The starting design is a 126-residue nanobody set against an acyltransferase from Pseudomonas.

Target sequence: MRALEDIFNISNGVNMGALDVKDTGLNNFVQTEGVKLAGNNIVEMSGQNNRLIIAPGVTLKGVVIKISANNSTVILEAGVRFSGHILVKHGFENSVSIGADTTVGGARIICSEGSSVTIGKDCMLSNGIEIRSTDSHPILNLIGERINPAANVVIGDHVWLAAHVSILKGARIGSNSIVGTRSVVSSSFQQGNEAIAGNPARIVRSGVTWDREHLG

Starting binder: QVQLQESGGGLVQAGGSLTLSCAVSGLTDFIRTMGWFRQAPGKEREFVAAIYSFGGLTYYTDSVKGRFTISRDNAKNTVFLQMNSLKPEDTAVYYCAADEAANLFKLRRPSFYEYWGQGTQVTVSS

Modelled complex:
């Protein structure tokens, strides 16, 4: 049995169109045919058995994607527009996925330690966004045991993250919700249709949704 | 909370066909991977097929390739397993499973999936 059923040799899956992928790892798979590019884009893979799948019609504008973990997956679905950083560091079996038609003005996504970051479809993420499934460093109790394991981040469909929002490990945000400017979300708001704000974030209003249309 | 309910199991003669359905309800927005597993008497639960909700990527265990097809109807939040050319060895309880992660290397493992249905019996007589 092949270690990776979807493995393509690197010469078949790399650099379709204008996207340049620097792959110094082993058995990595890259599918980026039909991607639209603006600005400088850096894509580097140095681990092994990873998959980078970017659907046709995705727009990347000034991105940095670095996959230095192993057996890890990054998937950007059709219609996604992304600016910022996706950093999949160390360890095994990490995943980052962004659903169709989600737009990201500027985000830093950090995923490691076998955790996942999942963002649904038709979300609107502004700029200055930070999303972490990990604290990157251990917090230890006084007998030397780590107490801050990584935890998944889950964002539903049609979620609006306003500017400078931070989404921390273990956070869950239900569909149609809004997270107000400069909020820090570290807990679960799974019901959806909620306006959430503050540090730490709290529900400020239930039974709401939002629209992309500018008011003028 | 996500809830899964299988249907479509039953008794069928060897060479026959069945379609299993898995209805998905609750907080379905978060689900990225759906799978089918099966457990024969006295055996461990084994991977049958999986589908990634976006992009349509599908995976199958070797013994069912060419005979089984997994598919998803996103509008109805339903996943199907079309089983053709059934053999007595396919007799098992079939389970639907779901997870919020999209890691394509984990999808063959029962431990990857957070949500499970109750199972539906498929019996293939010789």
């Amino acid at each position: 049995m092949r270690a990776l059923e979807d493995i393509f040799n690197i010469s078949n899956g790399v650099n379709m169109g204008a996207l340049d992928v620097k792959d110094t790892g082993l058995n990595n798979f890259v599918q980026t045919e039909g991607v639209k590019l603006a600005g400088n884009n850096i894509v580097e893979m140095s681990g092994q058995n990873n998959r980078l799948i970017i659907a046709p019609g995705v727009t990347l504008k000034g991105v940095v994607i670095k996959i230095s973990a192993n057996n890890s997956t990054v998937i950007l679905e059709a219609g996604v527009r992304f600016s910022g950083h996706i950093l999949v560091k160390h360890g095994f079996e990490n995943s980052v996925s962004i659903g169709a038609d989600t737009t990201v003005g500027g985000a830093r996504i950090i995923c490691s330690e076998g955790s996942s970051v999942t963002i649904g479809k038709d979300c609107m993420l502004s700029n200055g966004i930070e999303i972490r499934s990990t604290d990157s460093h251990p917090i230890l109790n006084l007998i030397g045991e780590r107490i801050n394991p990584a935890a998944n981040v889950v964002i539903g469909d049609h979620v609006w993250l306003a500017a400078h929002v931070s989404i921390l490990k273990g956070a869950r945000i239900g569909s149609n919700s809004i997270v107000g400017t400069r909020s820090v979300v570290s807990s679960s708001f799974q019901q959806g249709n909620e306006a959430i704000a503050g540090n730490p974030a709290r529900i400020v209003r239930s039974g709401v949704t939002w629209d992309r249309e500018h008011l003028g | 909370q996500v809830q899964l309910q299988e249907s479509g199991g039953g008794l069928v003669q060897a060479g026959g066909s069945l379609t299993l359905s898995c209805a998905v309800s609750g907080l379905t927005d978060f689900i990225r991977t759906m799978g089918w597993f099966r457990q024969a008497p006295g055996k461990e639960r084994e991977f049958v097929a999986a589908i990634y909700s976006f992009g349509g990527l599908t995976y199958y265990t070797d013994s069912v390739k060419g005979r089984f097809t997994i598919s998803r109807d996103n509008a109805k939040n339903t996943v199907f397993l079309q089983m053709n050319s059934l053999k007595p060895e396919d007799t098992a309880v079939y389970y639907c499973a779901a997870d919020e992660a999209a890691n394509l290397f984990k999808l063959r493992r029962p431990s990857f999936y957070e949500y499970w249905g109750q199972g539906t019996q498929v019996t293939v007589s010789s």

Residues are numbered sequentially along each chain, not by an antibody scheme. All three binding loops meet the target. In CDR1, Phe30 lies against a target patch that includes Val154 and Ile173. In CDR2, Tyr52 and Phe54 rest on target Ile75 and Glu77, respectively. CDR3 runs across target Thr73 and Ser95, with salt bridges from its Glu100 to target Arg172 and from its Arg109 to target Glu93.

All structures and outcomes here are computed predictions, untested by experiment. Each design mutates the parent sequence, meaning the best binder so far.

## Design 1: p.Tyr59His

Predicted affinity after p.Tyr59His stands level with that of the parent sequence. The CDR2 tyrosine has no lasting contact with the target, and the smaller histidine only grazes target Leu4. Neither ring seems to contribute much, and the mutation is not kept.

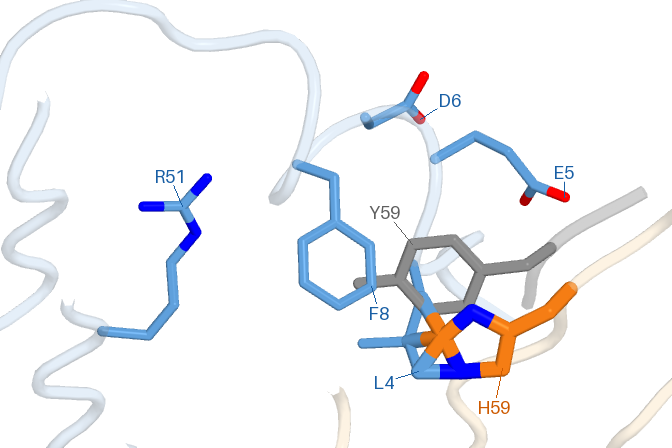
Close-up of p.Tyr59His, with the old side chain gray, the new one orange and target residues, including Leu4, Phe8 and Arg51, blue. The close-ups each come from a single predicted structure, whose polar contacts are dashed; the description keeps to bonds found in a majority of the models.

## Design 2: p.Ala102Phe

Swapping in p.Ala102Phe is expected to leave the nanobody an equally good binder. In CDR3, alanine only brushes target Ser95 and Ser97, whereas phenylalanine reaches target Ile75 and adds backbone hydrogen bonding. However, binder Tyr52 loses its own contact with Ile75, so the gains may be offset. The parent sequence stays.

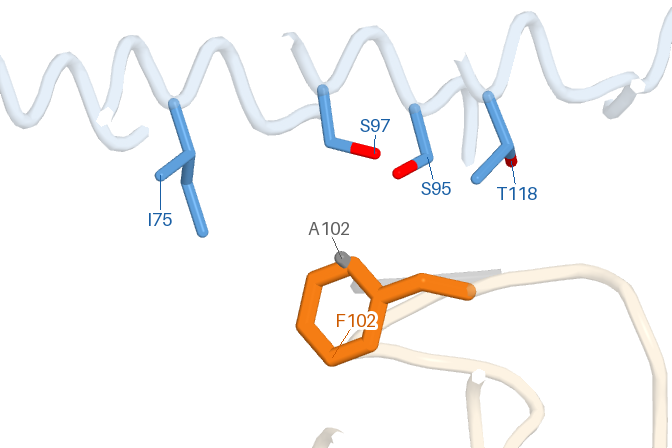
The p.Ala102Phe mutation with target Ile75, Ser95, Ser97 and Thr118.

## Design 3: p.Ala101Arg/p.Arg108Asn

In a word, the prediction for p.Ala101Arg/p.Arg108Asn is neutral. The long Arg101 leans on target Ser116, which alanine scarcely reaches, while position 108 stays off the target. Binder Lys106 trades a hydrogen bond to target Gly114 for a salt bridge with target Glu93. These CDR3 shifts appear to balance, and neither mutation is kept.

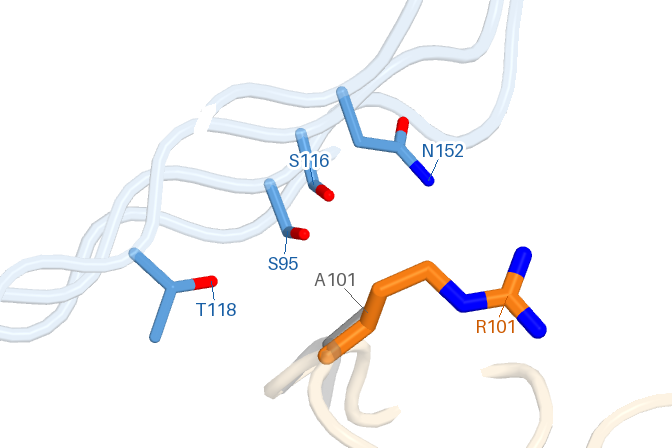
The p.Ala101Arg mutation with target Ser116, Thr118 and Asn152.

## Design 4: p.Leu57Ile

With p.Leu57Ile introduced, modelled affinity holds steady. The CDR2 side chain changes its branching but keeps its size and hydrophobic character, and in this background neither version settles against the target. Leu57 remains.

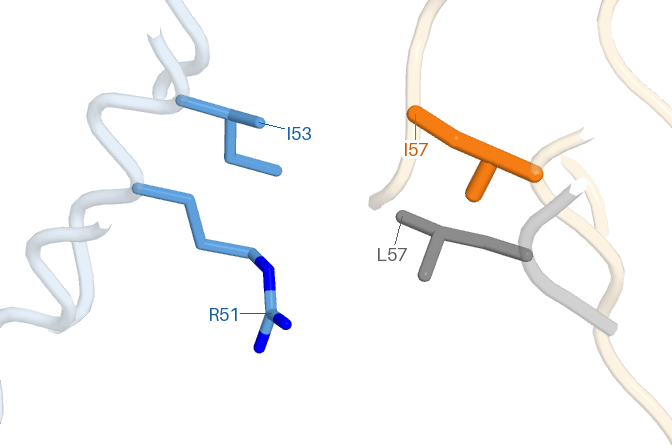
The p.Leu57Ile mutation with target Arg51 and Ile53.

## Design 5: p.Ala102Ile/p.Leu107Tyr

With p.Ala102Ile/p.Leu107Tyr in place, the binder is predicted to outperform the parent sequence. Ile102 turns alanine's glancing contacts into packing against target Ser97 and a backbone hydrogen bond to target Ser95. Position 107 engages the target neither before nor after.

Isoleucine may fill the space over these strands without displacing binder Tyr52 as phenylalanine does, although its effect cannot be separated from that of Tyr107. Both mutations are carried forward.

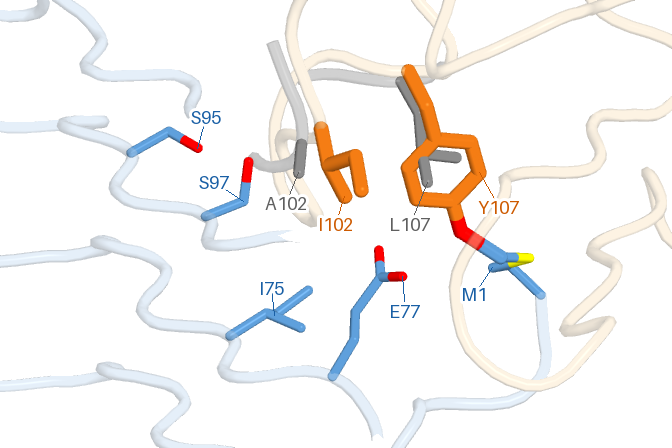
The p.Ala102Ile/p.Leu107Tyr pair with target Ile75, Ser95 and Ser97.

## Design 6: p.Ser53Asp/p.Gly55Glu/p.Gly56Asp

Computed binding places p.Ser53Asp/p.Gly55Glu/p.Gly56Asp above the parent sequence. Where Ser53 merely skims target Glu77, Asp53 forms a salt bridge with target Lys121. Positions 55 and 56 make no stable contact in either form. Binder Phe54 gains target Phe8, while binder Arg32 leaves target Thr118.

The new charge pair is a plausible cause, but replacing two flexible glycines could also reshape CDR2. All three mutations join the parent sequence.

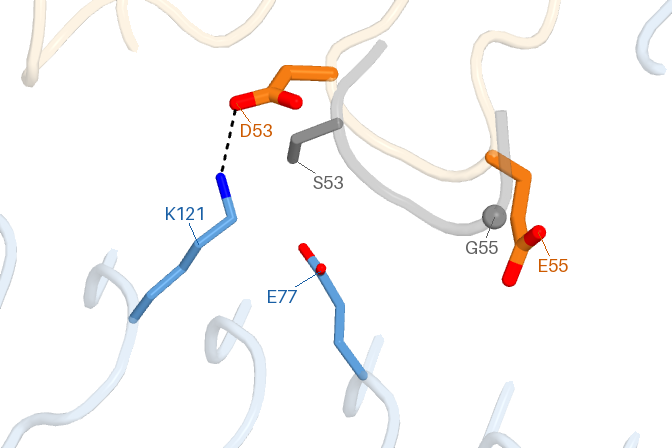
The p.Ser53Asp/p.Gly55Glu mutations with target Glu77 and Lys121.

## Design 7: p.Glu114Asp

Affinity after p.Glu114Asp is predicted to be about that of the parent sequence. This CDR3 side chain shortens but stays negative, and neither acid engages the target, so little seems to be at stake. Glu114 stays.

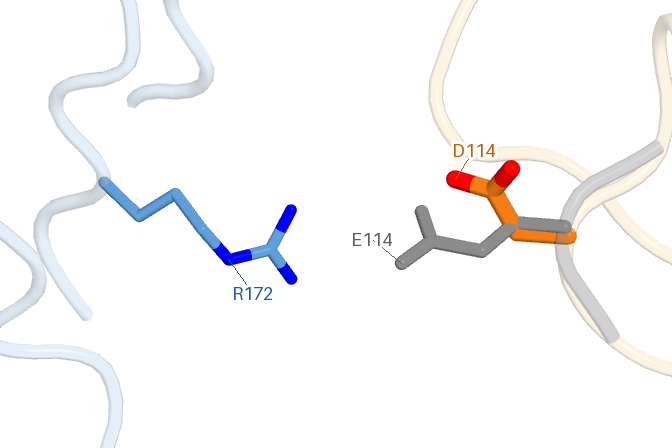
The p.Glu114Asp mutation with target Arg172.

## Design 8: p.Arg32Phe/p.Asn103Asp

Swapping in p.Arg32Phe/p.Asn103Asp leaves a far weaker predicted binder. In the parent sequence, Arg32 forms a salt bridge with target Asp157, despite lying near the positive target Lys121. Phenylalanine gives this up to lie on target Thr118, Gly120 and Val154.

Meanwhile, Asp103 loses asparagine's hydrogen bond to the backbone of target Glu93 and its packing on target Ser95. Aspartate lacks the amide donor and brings negative charge beside a glutamate. Either mutation could be costly, and both are dropped.

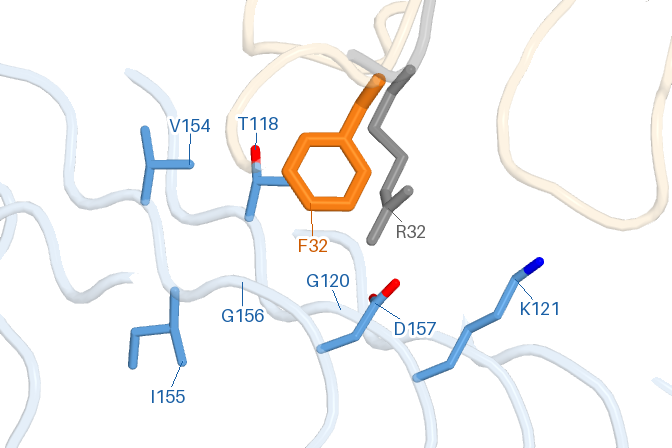
The p.Arg32Phe mutation with target Thr118, Lys121, Val154 and Asp157.

## Design 9: p.Leu57Ser

With p.Leu57Ser introduced, computed affinity falls. In the current parent sequence, Leu57 has come to rest on Leu4 and Ile7 of the target's N-terminal helix. Small, polar serine loses both, and binder Phe54 parts from target Phe8. The helix appears to need a hydrophobic partner, so Leu57 is retained. A position that is idle in one background can matter in another.

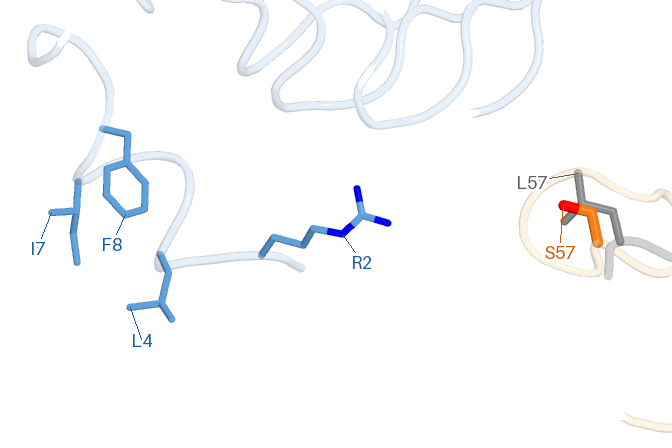
The p.Leu57Ser mutation with target Leu4, Ile7 and Phe8.

## Design 10: p.Asp99Ala

Summed up in a word, predicted binding with p.Asp99Ala is better. Neither residue at this CDR3 position holds a contact with the target. Elsewhere, binder Thr58 gains a backbone-to-backbone hydrogen bond with target Arg2, and binder Ile102 loses a contact with target Ile75. The benefit is presumably indirect, and the contacts do not show how it arises. Ala99 is carried forward.

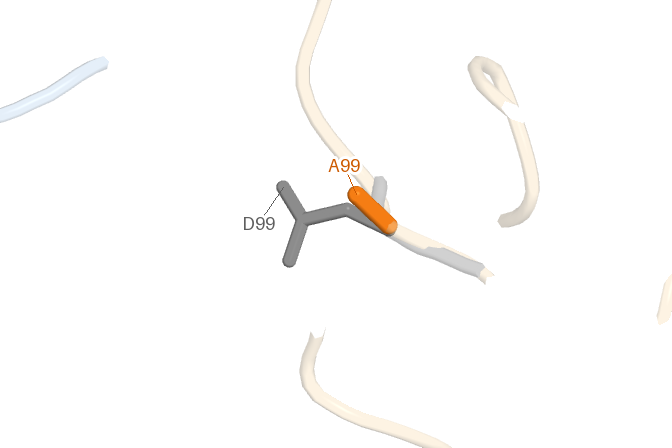
The p.Asp99Ala mutation, with no target residue near enough to draw.

## Design 11: p.Asp29Glu/p.Leu57Lys

With p.Asp29Glu/p.Leu57Lys in place, the modelled binder underperforms the parent sequence. The longer Glu29 loses aspartate's hydrogen bond to target Ser175. Lys57 gives up leucine's packing on target Ala3, Leu4 and Ile7, and binder Phe54, Glu55 and Thr58 also release that segment. A charged side chain probably suits the helix poorly, echoing serine, though Glu29 may share the cost. Neither is kept.

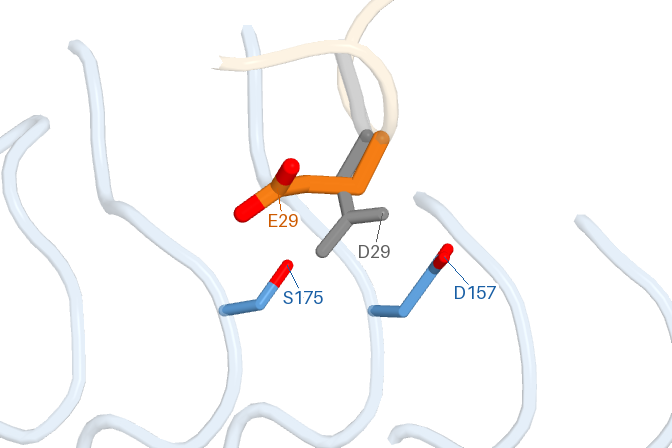
The p.Asp29Glu mutation with target Asp157 and Ser175.

## Design 12: p.Leu27Ile/p.Arg32Tyr

The prediction places p.Leu27Ile/p.Arg32Tyr far below the parent sequence. Ile27 touches target Gln190 as leucine does. Tyr32 covers target Thr118, Gly120 and Val154 and hydrogen-bonds to the backbone of target Ile155, but the salt bridge to target Asp157 disappears. Binder Phe54 also loses target Phe8 and Ile53.

Both designs with an aromatic residue at 32 fare badly, suggesting that extra packing cannot replace arginine's charge pair, although neither isolates that change. The parent sequence stays.

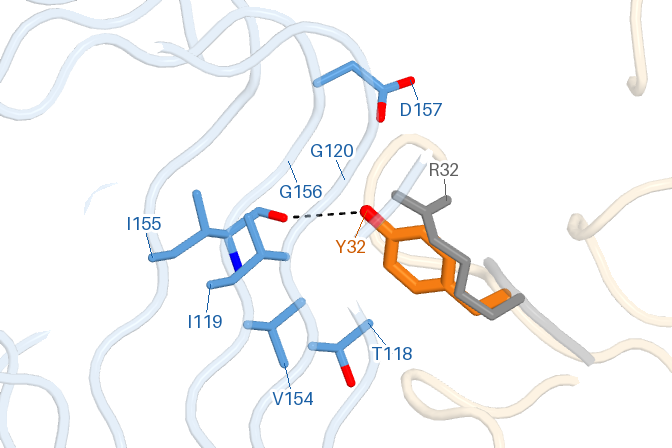
The p.Arg32Tyr mutation with target Thr118, Val154, Ile155 and Asp157.

## Design 13: p.Asn103Leu/p.Arg109Asp

Expected affinity after p.Asn103Leu/p.Arg109Asp stands below that of the parent sequence. Leu103 sits against target Glu93 and Ser95 but cannot make asparagine's hydrogen bond, and reversing the charge at 109 removes its salt bridge to Glu93. Binder Lys106 pairs with that glutamate instead, apparently without making up the loss. Both mutations are discarded.

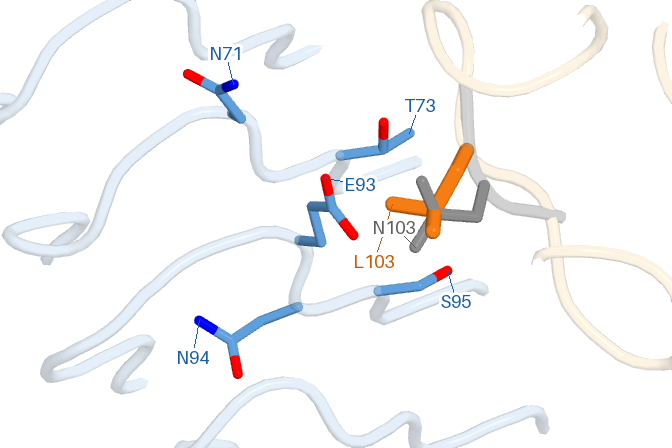
The p.Asn103Leu mutation with target Glu93, Asn94 and Ser95.

## Design 14: p.Thr58Asp

Swapping in p.Thr58Asp is predicted to weaken binding. The backbone hydrogen bond to target Arg2 vanishes, along with contacts from neighbouring CDR2 residues to target Ala3, Ile7 and Phe8. Beta-branched threonine may hold the backbone in an extended shape that aspartate favors less, which would explain how a side-chain change breaks a backbone bond. Thr58 remains.

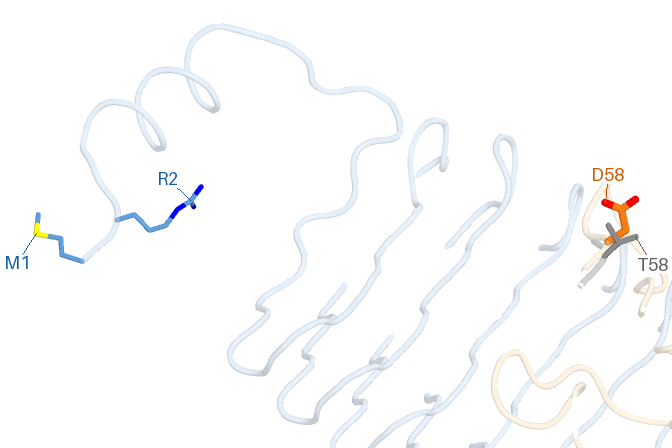
The p.Thr58Asp mutation with target Met1 and Arg2.

## Design 15: p.Phe54Ile/p.Leu57Met

In a word, modelled binding with p.Phe54Ile/p.Leu57Met is worse. Phe54 spans target Phe8, Ile53, Ile75 and Glu77, while the smaller isoleucine keeps only Ile75 and Glu77. Met57 loses leucine's hold on the helix, and binder Glu55 and Thr58 detach too. Both replacements are hydrophobic, so shape seems to matter as well, though their effects cannot be separated. Neither is adopted.

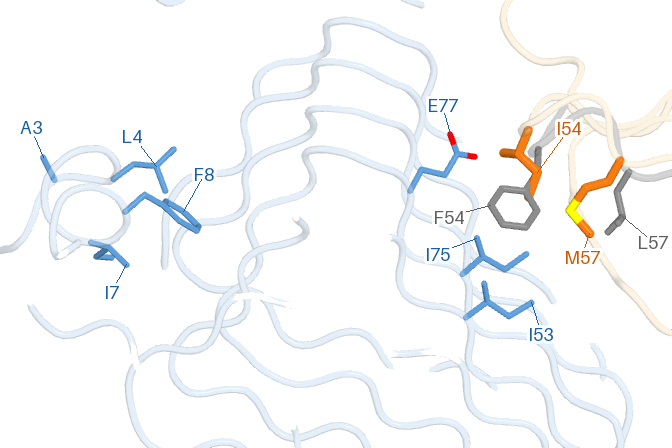
The p.Phe54Ile/p.Leu57Met pair with target Leu4, Ile7, Phe8, Ile53 and Ile75.

## What the target asks of a binder

The best overall is design 10, which is predicted to bind far better than the start and carries p.Ser53Asp/p.Gly55Glu/p.Gly56Asp/p.Asp99Ala/p.Ala102Ile/p.Leu107Tyr.

Final binder: QVQLQESGGGLVQAGGSLTLSCAVSGLTDFIRTMGWFRQAPGKEREFVAAIYDFEDLTYYTDSVKGRFTISRDNAKNTVFLQMNSLKPEDTAVYYCAAAEAINLFKYRRPSFYEYWGQGTQVTVSS

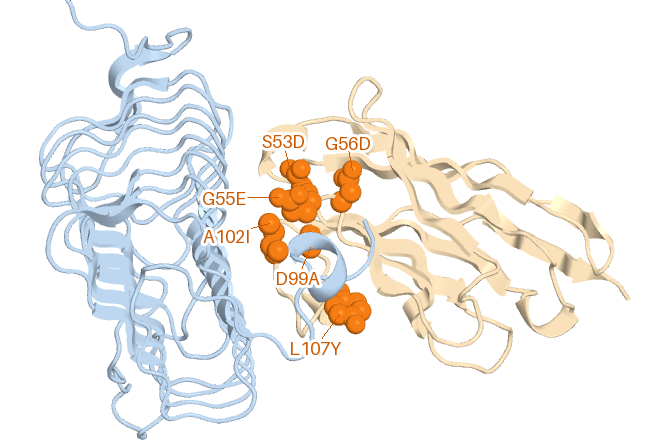
The whole final complex, with the target pale blue, the binder pale orange and side chains that differ from the start as orange spheres.

The predictions favor a CDR2 that grips the target's hydrophobic N-terminal region, with an aromatic ring at 54, leucine at 57 and threonine at 58. They also favor complementary charges: binder Arg32, Asp53 and Arg109 opposite target Asp157, Lys121 and Glu93, respectively. In CDR3, the preferred combination has a small neutral residue at 99, isoleucine at 102 (introduced together with Tyr107) and an amide donor at 103. Binder Phe30, Glu100, Leu104 and Phe105 also carry the interface, but no alternatives are tested there.

The changes to avoid, by these predictions, are a polar side chain at binder position 57 and aspartate at 58. Paired mutations also argue against aromatics at 32, a smaller residue at 54, and removing the hydrogen bond and salt bridge that binder Asn103 and Arg109 make with target Glu93.